# Redesigning an antibody Fv against a bacterial helix-turn-helix protein

The helical site on this bacterial helix-turn-helix protein posed a problem of mixed chemistry: leucines lay among charged and polar side chains. A binder had to cover hydrocarbon while compensating nearby polar groups for the water they lost. All structures and binding outcomes here were predicted, and none was measured.

Target sequence: MTLRDLRKSKGLSLGKLAELAGLSQKTVSDLEKKPPQKPRMKTLGKVADALGITADDLQGIVYPPKKKRGRGEQLEMPGEGSIFMTDVHVNRILRLIDNELEGLSQTLLEGLELVDDYPSIGRYMNMVTEDVDLLLEIKGLLQR

Starting Fv: VH: EVQLVQSGAEVKKPGESLKISCKGSGYAFRNKIMHWVRQAPGQRLEWMGSIIVGSGSPAYNQKFKDRFVFSLDTSVSTAYLQISSLKAEDTAVYYCARSSILAFDYWGQGTTVTVSS VL: DIQMTQSPSSVSASVGDRVTITCSASQGISSRLNWYQQKPGKAPKLLIYHANILQSGVPSRFSGSGSGTDFTLTISSLQPEDFATYYCQYYYGTTSTFGGGTKLEIK

Computed backbone of the complex, before any changes:
């Protein structure tokens, strides 16, 4: 099911959905046809509320998951399975972690401003918080 | 390079009002939260509340919901704490502190307020 | 409302000693616990955030541990500049609660 399909199933024109969400028709049209690579929480919250669904559900409709072949994630091996890294590698990884934390922190600050008006973004904020907590755990381990 | 510079010490009488400034520099002012923290002589740190700089939305500790007002002038990267109807118990050092979602990483030098008759 | 309880309220120690300060939360706070150092007449300084991450520029003799409700700050070998008051803080984005402080004095 696409966003367009969902909108039509609720009997909404593009213009009416944009009106209910407080967004331009172009913004809603782009979300259906060529969504921005990084979703804005305010836009997702407004459209989700206008459709009567959660922001998580909307995100899954607009950004459907690709077929996965495993997560590609790193597992941190306790003690015995430690990854050996040089100081140069550790320092580079710490800078990358700090850059990501800054961006995620800004995303959470934006969400804090909006969650009273758009409660449906709460699950997305929880997902961002989990990423923050994971990066902080990694950072703590790398600082020994 | 990040700095928070507060206005100077104040000596006041009960019933007067005052406004403390906290000017930030060396960072993108609107991307952070500004907090106010009080410390009475010999006492612990006491969180008074915060203001999200991007929206100007204040949040107050319930103890400080009356007589204390947080405000901003983003054109000069400055946060303000206004205290009205001063009491002797308002004698304290008042700090501003900026934060991300995680921690208060930079603090102002503090503003000493003395309220006495 | 989350309450933070620090202990001891004061401790006397000598240069070179190992000191441990504790902080307890009235309910689980995950690892959302920070530590600050405050010297007389000065603003607090962030030492540790997220229970165990050293702030940039903080000496490695400082370390933090714990999660949930019980947290510790450890100074492995006291230096003369470490005599100060130490505060724990619960904080994640919106509200904050400080502990009562622990004054570390020279013996």
């Amino acid at each position: 099911m696409t966003l367009r399909d969902l909108r039509k199933s609720k009997g909404l024109s593009l213009g009416k959905l944009a009106e209910l969400a407080g967004l331009s028709q172009k913004t809603v049209s782009d979300l259906e046809k060529k969504p921005p690579q990084k979703p804005r929480m305010k836009t997702l919250g407004k459209v989700a509320d206008a459709l009567g669904i959660t922001a998580d559900d909307l995100q899954g409709i607009v950004y459907p998951p690709k077929k996965k072949r495993g997560r590609g994630e790193q597992l941190e091996m306790p003690g015995e399975g430690s990854i050996f890294m040089t100081d140069v590698h550790v320092n580079r990884i710490l800078r990358l972690i700090d850059n990501e934390l800054e961006g995620l922190s800004q995303t959470l600050l934006e969400g804090l401003e909006l969650v009273d008006d758009y409660p449906s973004i709460g699950r997305y904020m929880n997902m961002v918080t989990e990423d923050v907590d994971l990066l902080l755990e990694i950072k703590g381990l790398l600082q020994r | 390079e990040v700095q928070l510079v507060q206005s100077g010490a104040e000596v006041k009488k009960p019933g007067e009002s005052l406004k403390i400034s906290c000017k930030g520099s060396g960072y993108a002012f609107r991307n952070k939260i500004m907090h106010w923290v009080r410390q009475a002589p010999g006492q612990r740190l006491e969180w008074m509340g915060s203001i999200i700089v991007g929206s100007g939305s204040p949040a107050y500790n319930q103890k400080f919901k009356d007589r204390f007002v947080f405000s901003l002038d983003t054109s000069v990267s400055t946060a303000y704490l206004q205290i009205s109807s001063l009491k002797a118990e308002d004698t304290a050092v008042y700090y501003c502190a900026r934060s991300s979602i995680l921690a208060f990483d930079y603090w102002g030098q503090g503003t000493t307020v003395t309220v006495s008759s | 409302d989350i309450q933070m309880t620090q202990s001891p309220s004061s401790v006397s120690a000598s240069v070179g000693d190992r000191v441990t300060i504790t902080c307890s939360a009235s309910q689980g706070i995950s690892s959302r616990l920070n530590w600050y150092q405050q010297k007389p007449g000065k603003a607090p300084k962030l030492l540790i955030y997220h229970a165990n991450i050293l702030q940039s520029g903080v000496p490695s003799r400082f370390s933090g541990s714990g999660s949930g409700t019980d947290f510790t700050l450890t100074i492995s070998s006291l230096q003369p500049e470490d005599f100060a008051t130490y505060y724990c803080q619960y904080y994640y984005g919106t509200t904050s609660t400080f502990g009562g402080g622990t004054k570390l004095e020279i013996k």

Numbering runs sequentially along each chain. Binder residues are marked VH or VL, and unmarked residues belong to the target. Each mutant was made from and compared with the working design, the best one up to that point.

## VH N31K

Computed binding was about the same with VH N31K. In CDR-H1, lysine rested against Q106 as asparagine had and added a backbone hydrogen bond to it, while VH S55 gained a hydrogen bond to E113. The extra bonds brought no clear benefit, and the change was set aside.

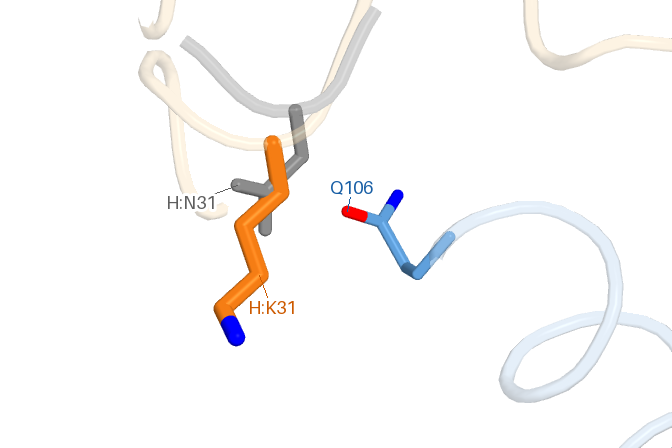
VH N31K beside target Q106, with the old side chain gray, the new one orange and the target blue. Each close-up shows one of several predicted models, with close polar atoms joined by dashes; the text counts only contacts that most of the models share.

## VL Y49L

Introducing VL Y49L sharply decreased predicted affinity. This framework tyrosine had hydrogen-bonded to K139, and with leucine the Fv could no longer be placed confidently on the target. Leucine lacks both the hydroxyl and the aromatic ring, and either loss may have mattered.

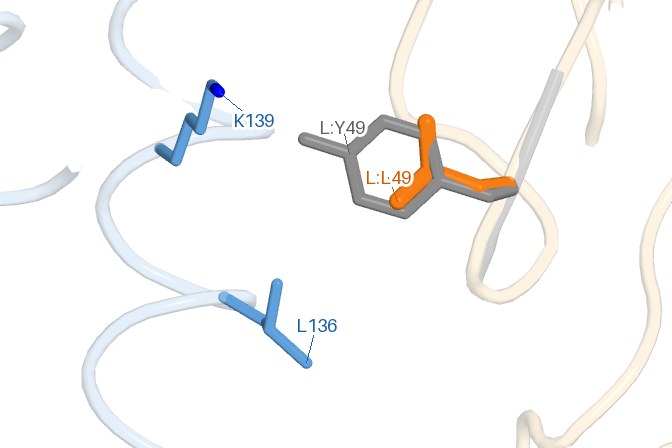
VL Y49L laid onto the earlier pose, with target L136 and K139.

## VH N31Q + VL Y49R

In silico, VH N31Q + VL Y49R greatly lowered affinity. The original residues had touched Q106 and K139, respectively, but the mutant had no reliable binding pose. Arginine may have been repelled by K139, although its effect was not separated from the glutamine's.

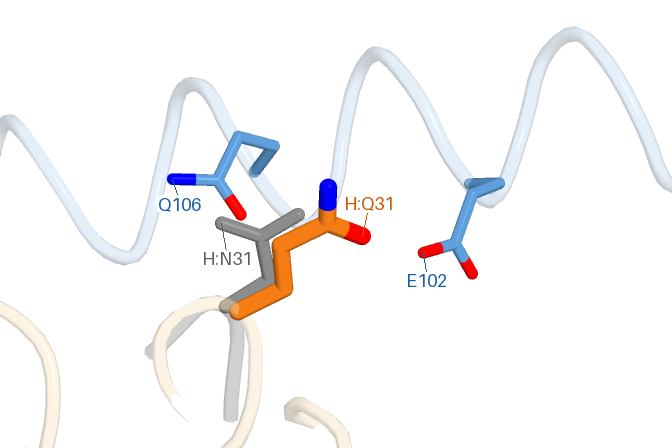
VH N31Q laid onto the earlier pose, with target E102 and Q106.

## VH N31Y + VL I53W

For VH N31Y + VL I53W, modelled binding showed a large loss relative to the working design. VH N31 had lain against Q106, and VL I53, in CDR-L2, against L136 and K139. No dependable complex emerged. Either bulky ring could have crowded the interface.

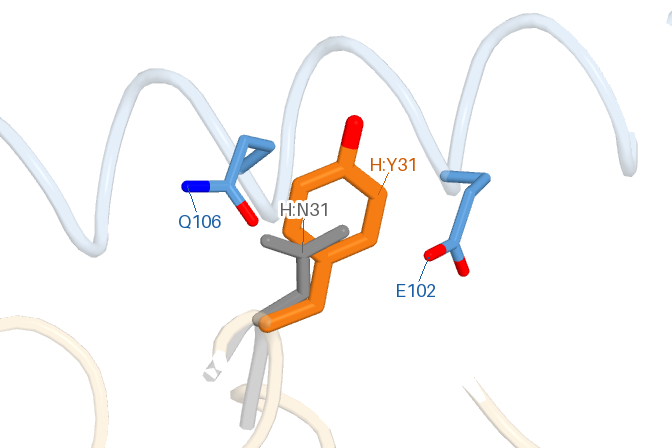
VH N31Y superimposed on the earlier pose, with target E102 and Q106.

## VH N31S + VH S55R

VH N31S + VH S55R appeared to have little effect on predicted binding. VH S31 traded packing against Q106 for a backbone hydrogen bond. In CDR-H2, VH R55 still leaned on E113, hydrogen-bonded to its backbone and formed a salt bridge with D117. The cost of ordering and desolvating arginine may have offset these contacts. Neither change was kept.

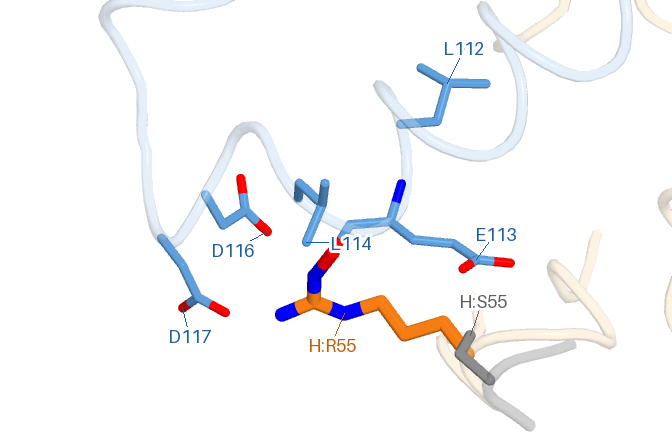
VH S55R with target L112, E113, L114, D116 and D117.

## VH N31F + VL I53E

Computed binding was much weaker for VH N31F + VL I53E. The Fv had no trustworthy placement, so new contacts could not be read. Glutamate probably suited L136 poorly compared with isoleucine, even with K139 nearby, but the phenylalanine beside Q106 could also have contributed.

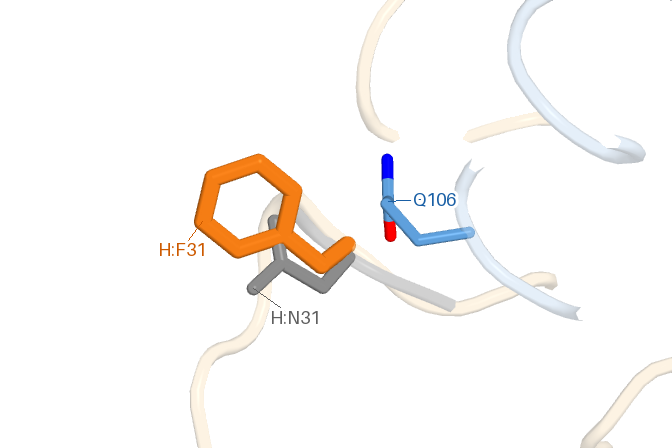
VH N31F laid onto the earlier pose, with target Q106.

## VL I53R

Introducing VL I53R steeply decreased predicted affinity. Isoleucine had offered a compact hydrophobic surface to L136 and K139, whereas arginine left the pose uncertain. A long, positive side chain was plausibly a poor neighbour for both a leucine and a lysine.

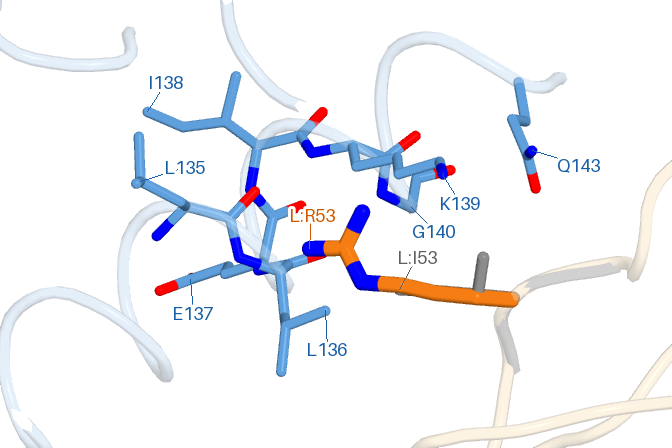
VL I53R superimposed on the earlier pose, with target residues including L136, K139 and Q143.

## VH I52F + VH G54A

In silico, VH I52F + VH G54A lowered affinity. In CDR-H2, phenylalanine kept the E113 contact and reached L112, while alanine lost glycine's faint contact with E113. VH S55 switched from packing against E113 to hydrogen bonding with it. These contacts did not explain the loss, though the added bulk may have strained the loop.

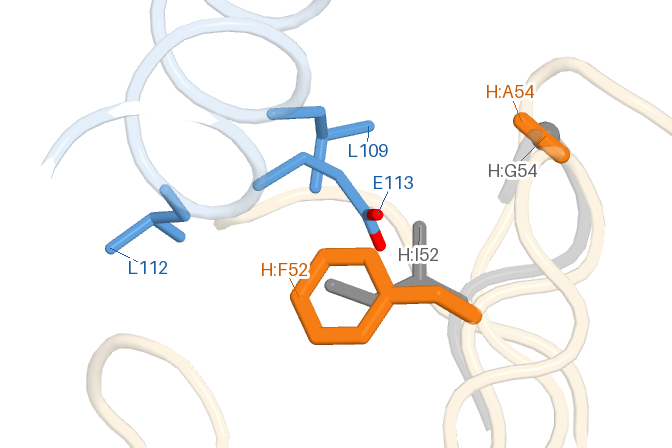
VH I52F + VH G54A with target L109, L112 and E113.

## VH L102I

For VH L102I, modelled binding was on a par with the working design. Both isomers packed against L136 from CDR-H3, suggesting some tolerance of shape. VL Y49 gained contact with L136 and VL I53 with G140, without evident benefit, so leucine stayed.

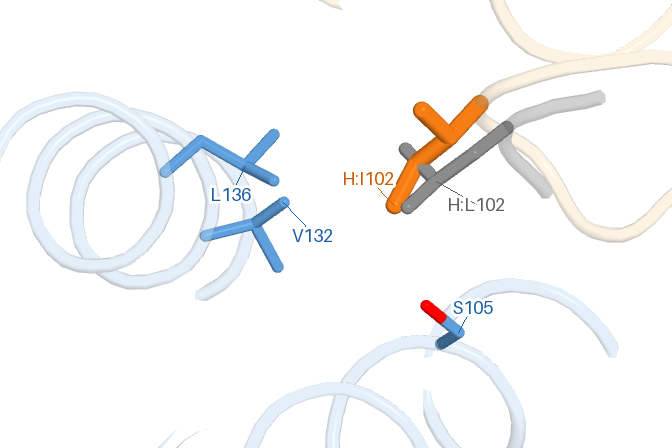
VH L102I with target S105, V132 and L136.

## VH I52V + VL Y49L

VH I52V + VL Y49L appeared to impair predicted binding severely. The changes shortened a side chain touching E113 and removed the hydroxyl near K139, and no confident arrangement was found. VL Y49L alone had behaved similarly, so the valine's effect remained unknown.

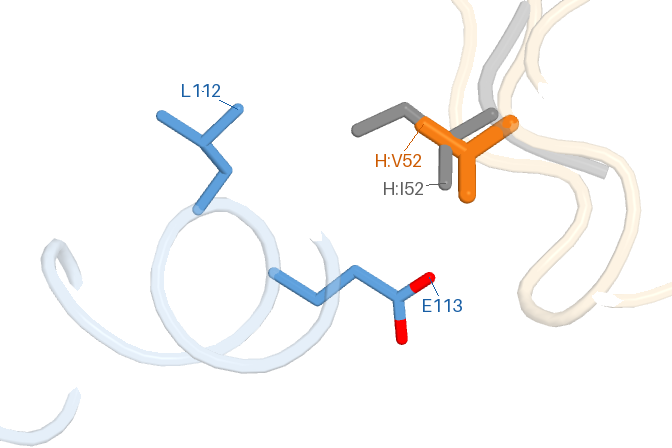
VH I52V laid onto the earlier pose, with target L112 and E113.

## VH S57K

Computed binding was tighter with VH S57K. This CDR-H2 serine had made no consistent target contact. Lysine formed a salt bridge with D116 and a hydrogen bond to the backbone of L112, and VH I101 also came against L112. Its length and charge probably recruited a new partner without sacrificing an old one. The mutant became the working design.

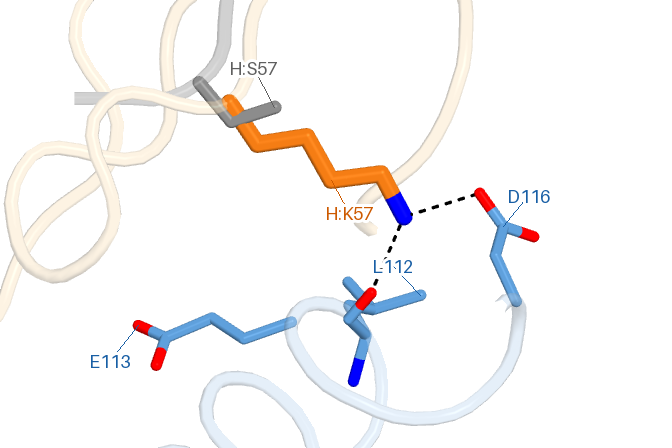
VH S57K with target L112, E113 and D116.

## VH L102Y + VL R32T

Introducing VH L102Y + VL R32T decreased predicted affinity. Tyrosine preserved the L136 contact, but threonine in CDR-L1 lost arginine's salt bridge with D133 and found no steady replacement. VH I101 also exchanged its L112 contact for L109. The missing charge pair was a likely cause, though neither change was tested alone.

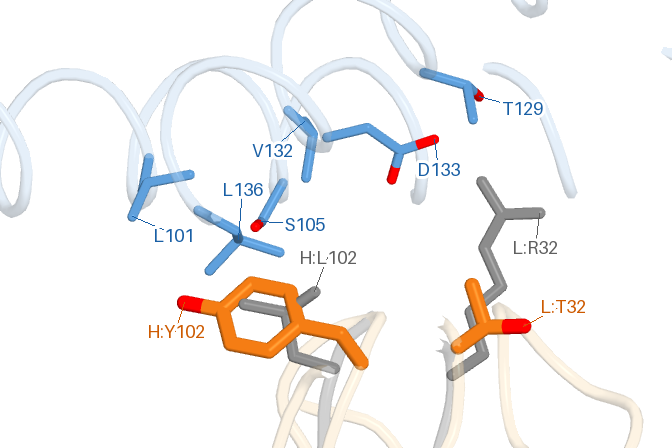
VH L102Y + VL R32T with target residues including S105, D133 and L136.

## VH K32P

In silico, VH K32P lowered affinity. Both residues only grazed L109, but contacts shifted elsewhere: VH K57 and VH I101 let go of L112, while VH I101 gained a backbone hydrogen bond to S105. Proline restricts the backbone and may have reshaped CDR-H1, disturbing neighbouring loops.

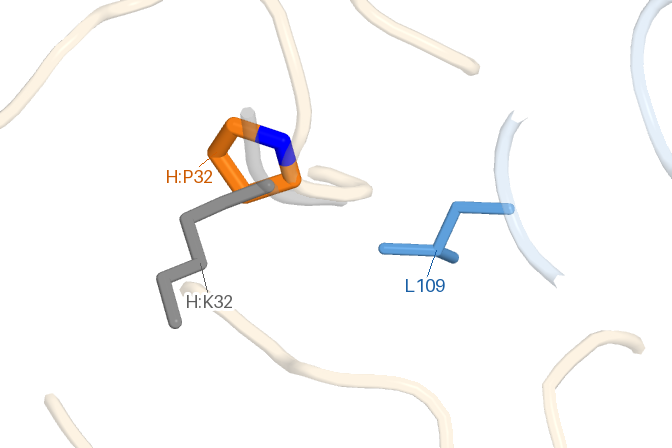
VH K32P with target L109.

## VH N31K + VH I52L

For VH N31K + VH I52L, modelled binding showed a gain over the working design, and both changes were kept. VH K31 maintained the Q106 contact. VH I52 had by now been touching L109, L112 and E113, and leucine retained the last two. VH G54 and VH S55 gained backbone hydrogen bonds to E113, and VH S55 replaced its packing there with a further hydrogen bond.

Since VH N31K had been neutral earlier, leucine plausibly helped by letting the loop settle around the glutamate. It was never tested alone, however.

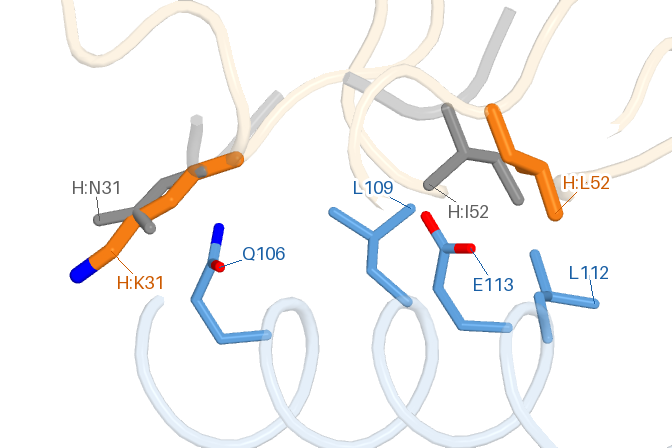
VH N31K + VH I52L with target Q106, L109, L112 and E113.

## VH V53T + VL G93L

VH V53T + VL G93L appeared to improve predicted binding, and both changes entered the working design. Threonine, like valine, only brushed E113. In CDR-L3, leucine packed against L112, which glycine had scarcely reached. VH I101 lost its L112 contact and VL Y92 a hydrogen bond to T129. Better burial of L112 may have outweighed those losses, but the two changes were not separated.

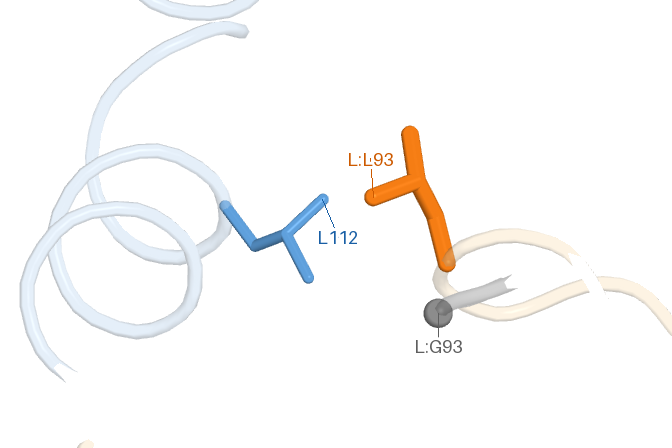
VL G93L with target L112.

## VH K31S

Computed binding was essentially unaltered by VH K31S. Serine kept the backbone hydrogen bond that lysine now made to Q106 but lost the packing, suggesting that this packing contributed little. Lysine stayed.

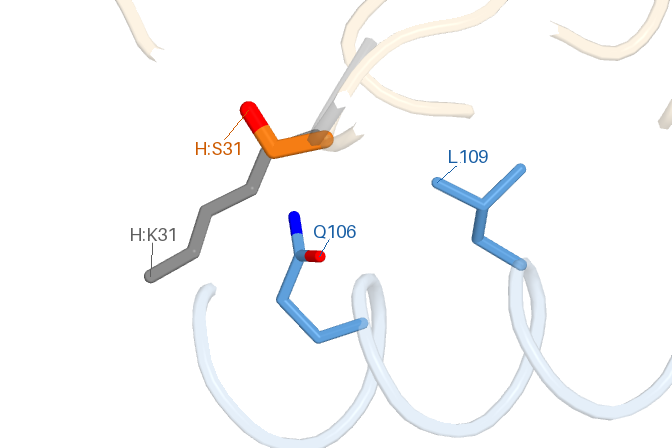
VH K31S with target Q106 and L109.

## VH N31K + VH I52L + VH V53T + VH S57K + VL G93L

The best design combined these five changes. It was predicted to bind far better than the starting Fv, with moderate confidence in the modelled interface.

Final Fv: VH: EVQLVQSGAEVKKPGESLKISCKGSGYAFRKKIMHWVRQAPGQRLEWMGSILTGSGKPAYNQKFKDRFVFSLDTSVSTAYLQISSLKAEDTAVYYCARSSILAFDYWGQGTTVTVSS VL: DIQMTQSPSSVSASVGDRVTITCSASQGISSRLNWYQQKPGKAPKLLIYHANILQSGVPSRFSGSGSGTDFTLTISSLQPEDFATYYCQYYYLTTSTFGGGTKLEIK

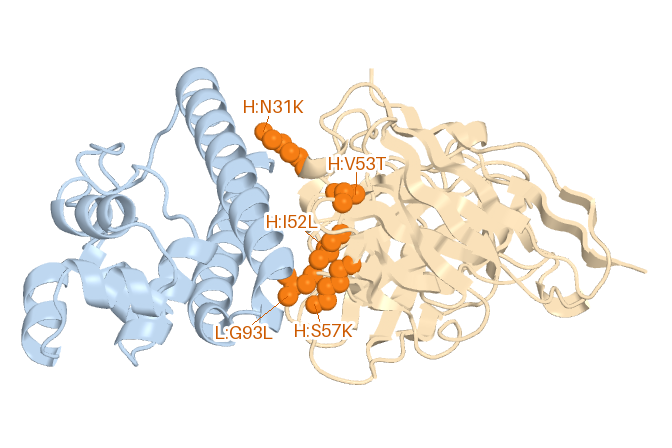
The whole final complex, with the target pale blue, the binder pale orange and side chains that differ from the start as orange spheres.

The predictions favored aliphatic side chains over the target's leucines: VH I33 on L109, VH I101 on L108, VH L52 and VL L93 on L112, and VL I53 with leucine or isoleucine at VH 102 on L136. Around these, the favored design paired VH K57 with D116, VL R32 with D133 and VH K32 with E102, while the small VH G54 and VH S55 hydrogen-bonded to E113. Only VH S57K was shown to help on its own, and a mutant with a salt bridge to D117 gained nothing overall. VH 31 accepted asparagine, lysine or serine.

Above all, the predictions favored keeping tyrosine at VL 49 and isoleucine at VL 53, beside K139, since every mutant that replaced either fared far worse. They also argued against proline at VH 32 and, from paired changes only, against added bulk at VH 52 and VH 54 or losing VL R32 while enlarging VH 102.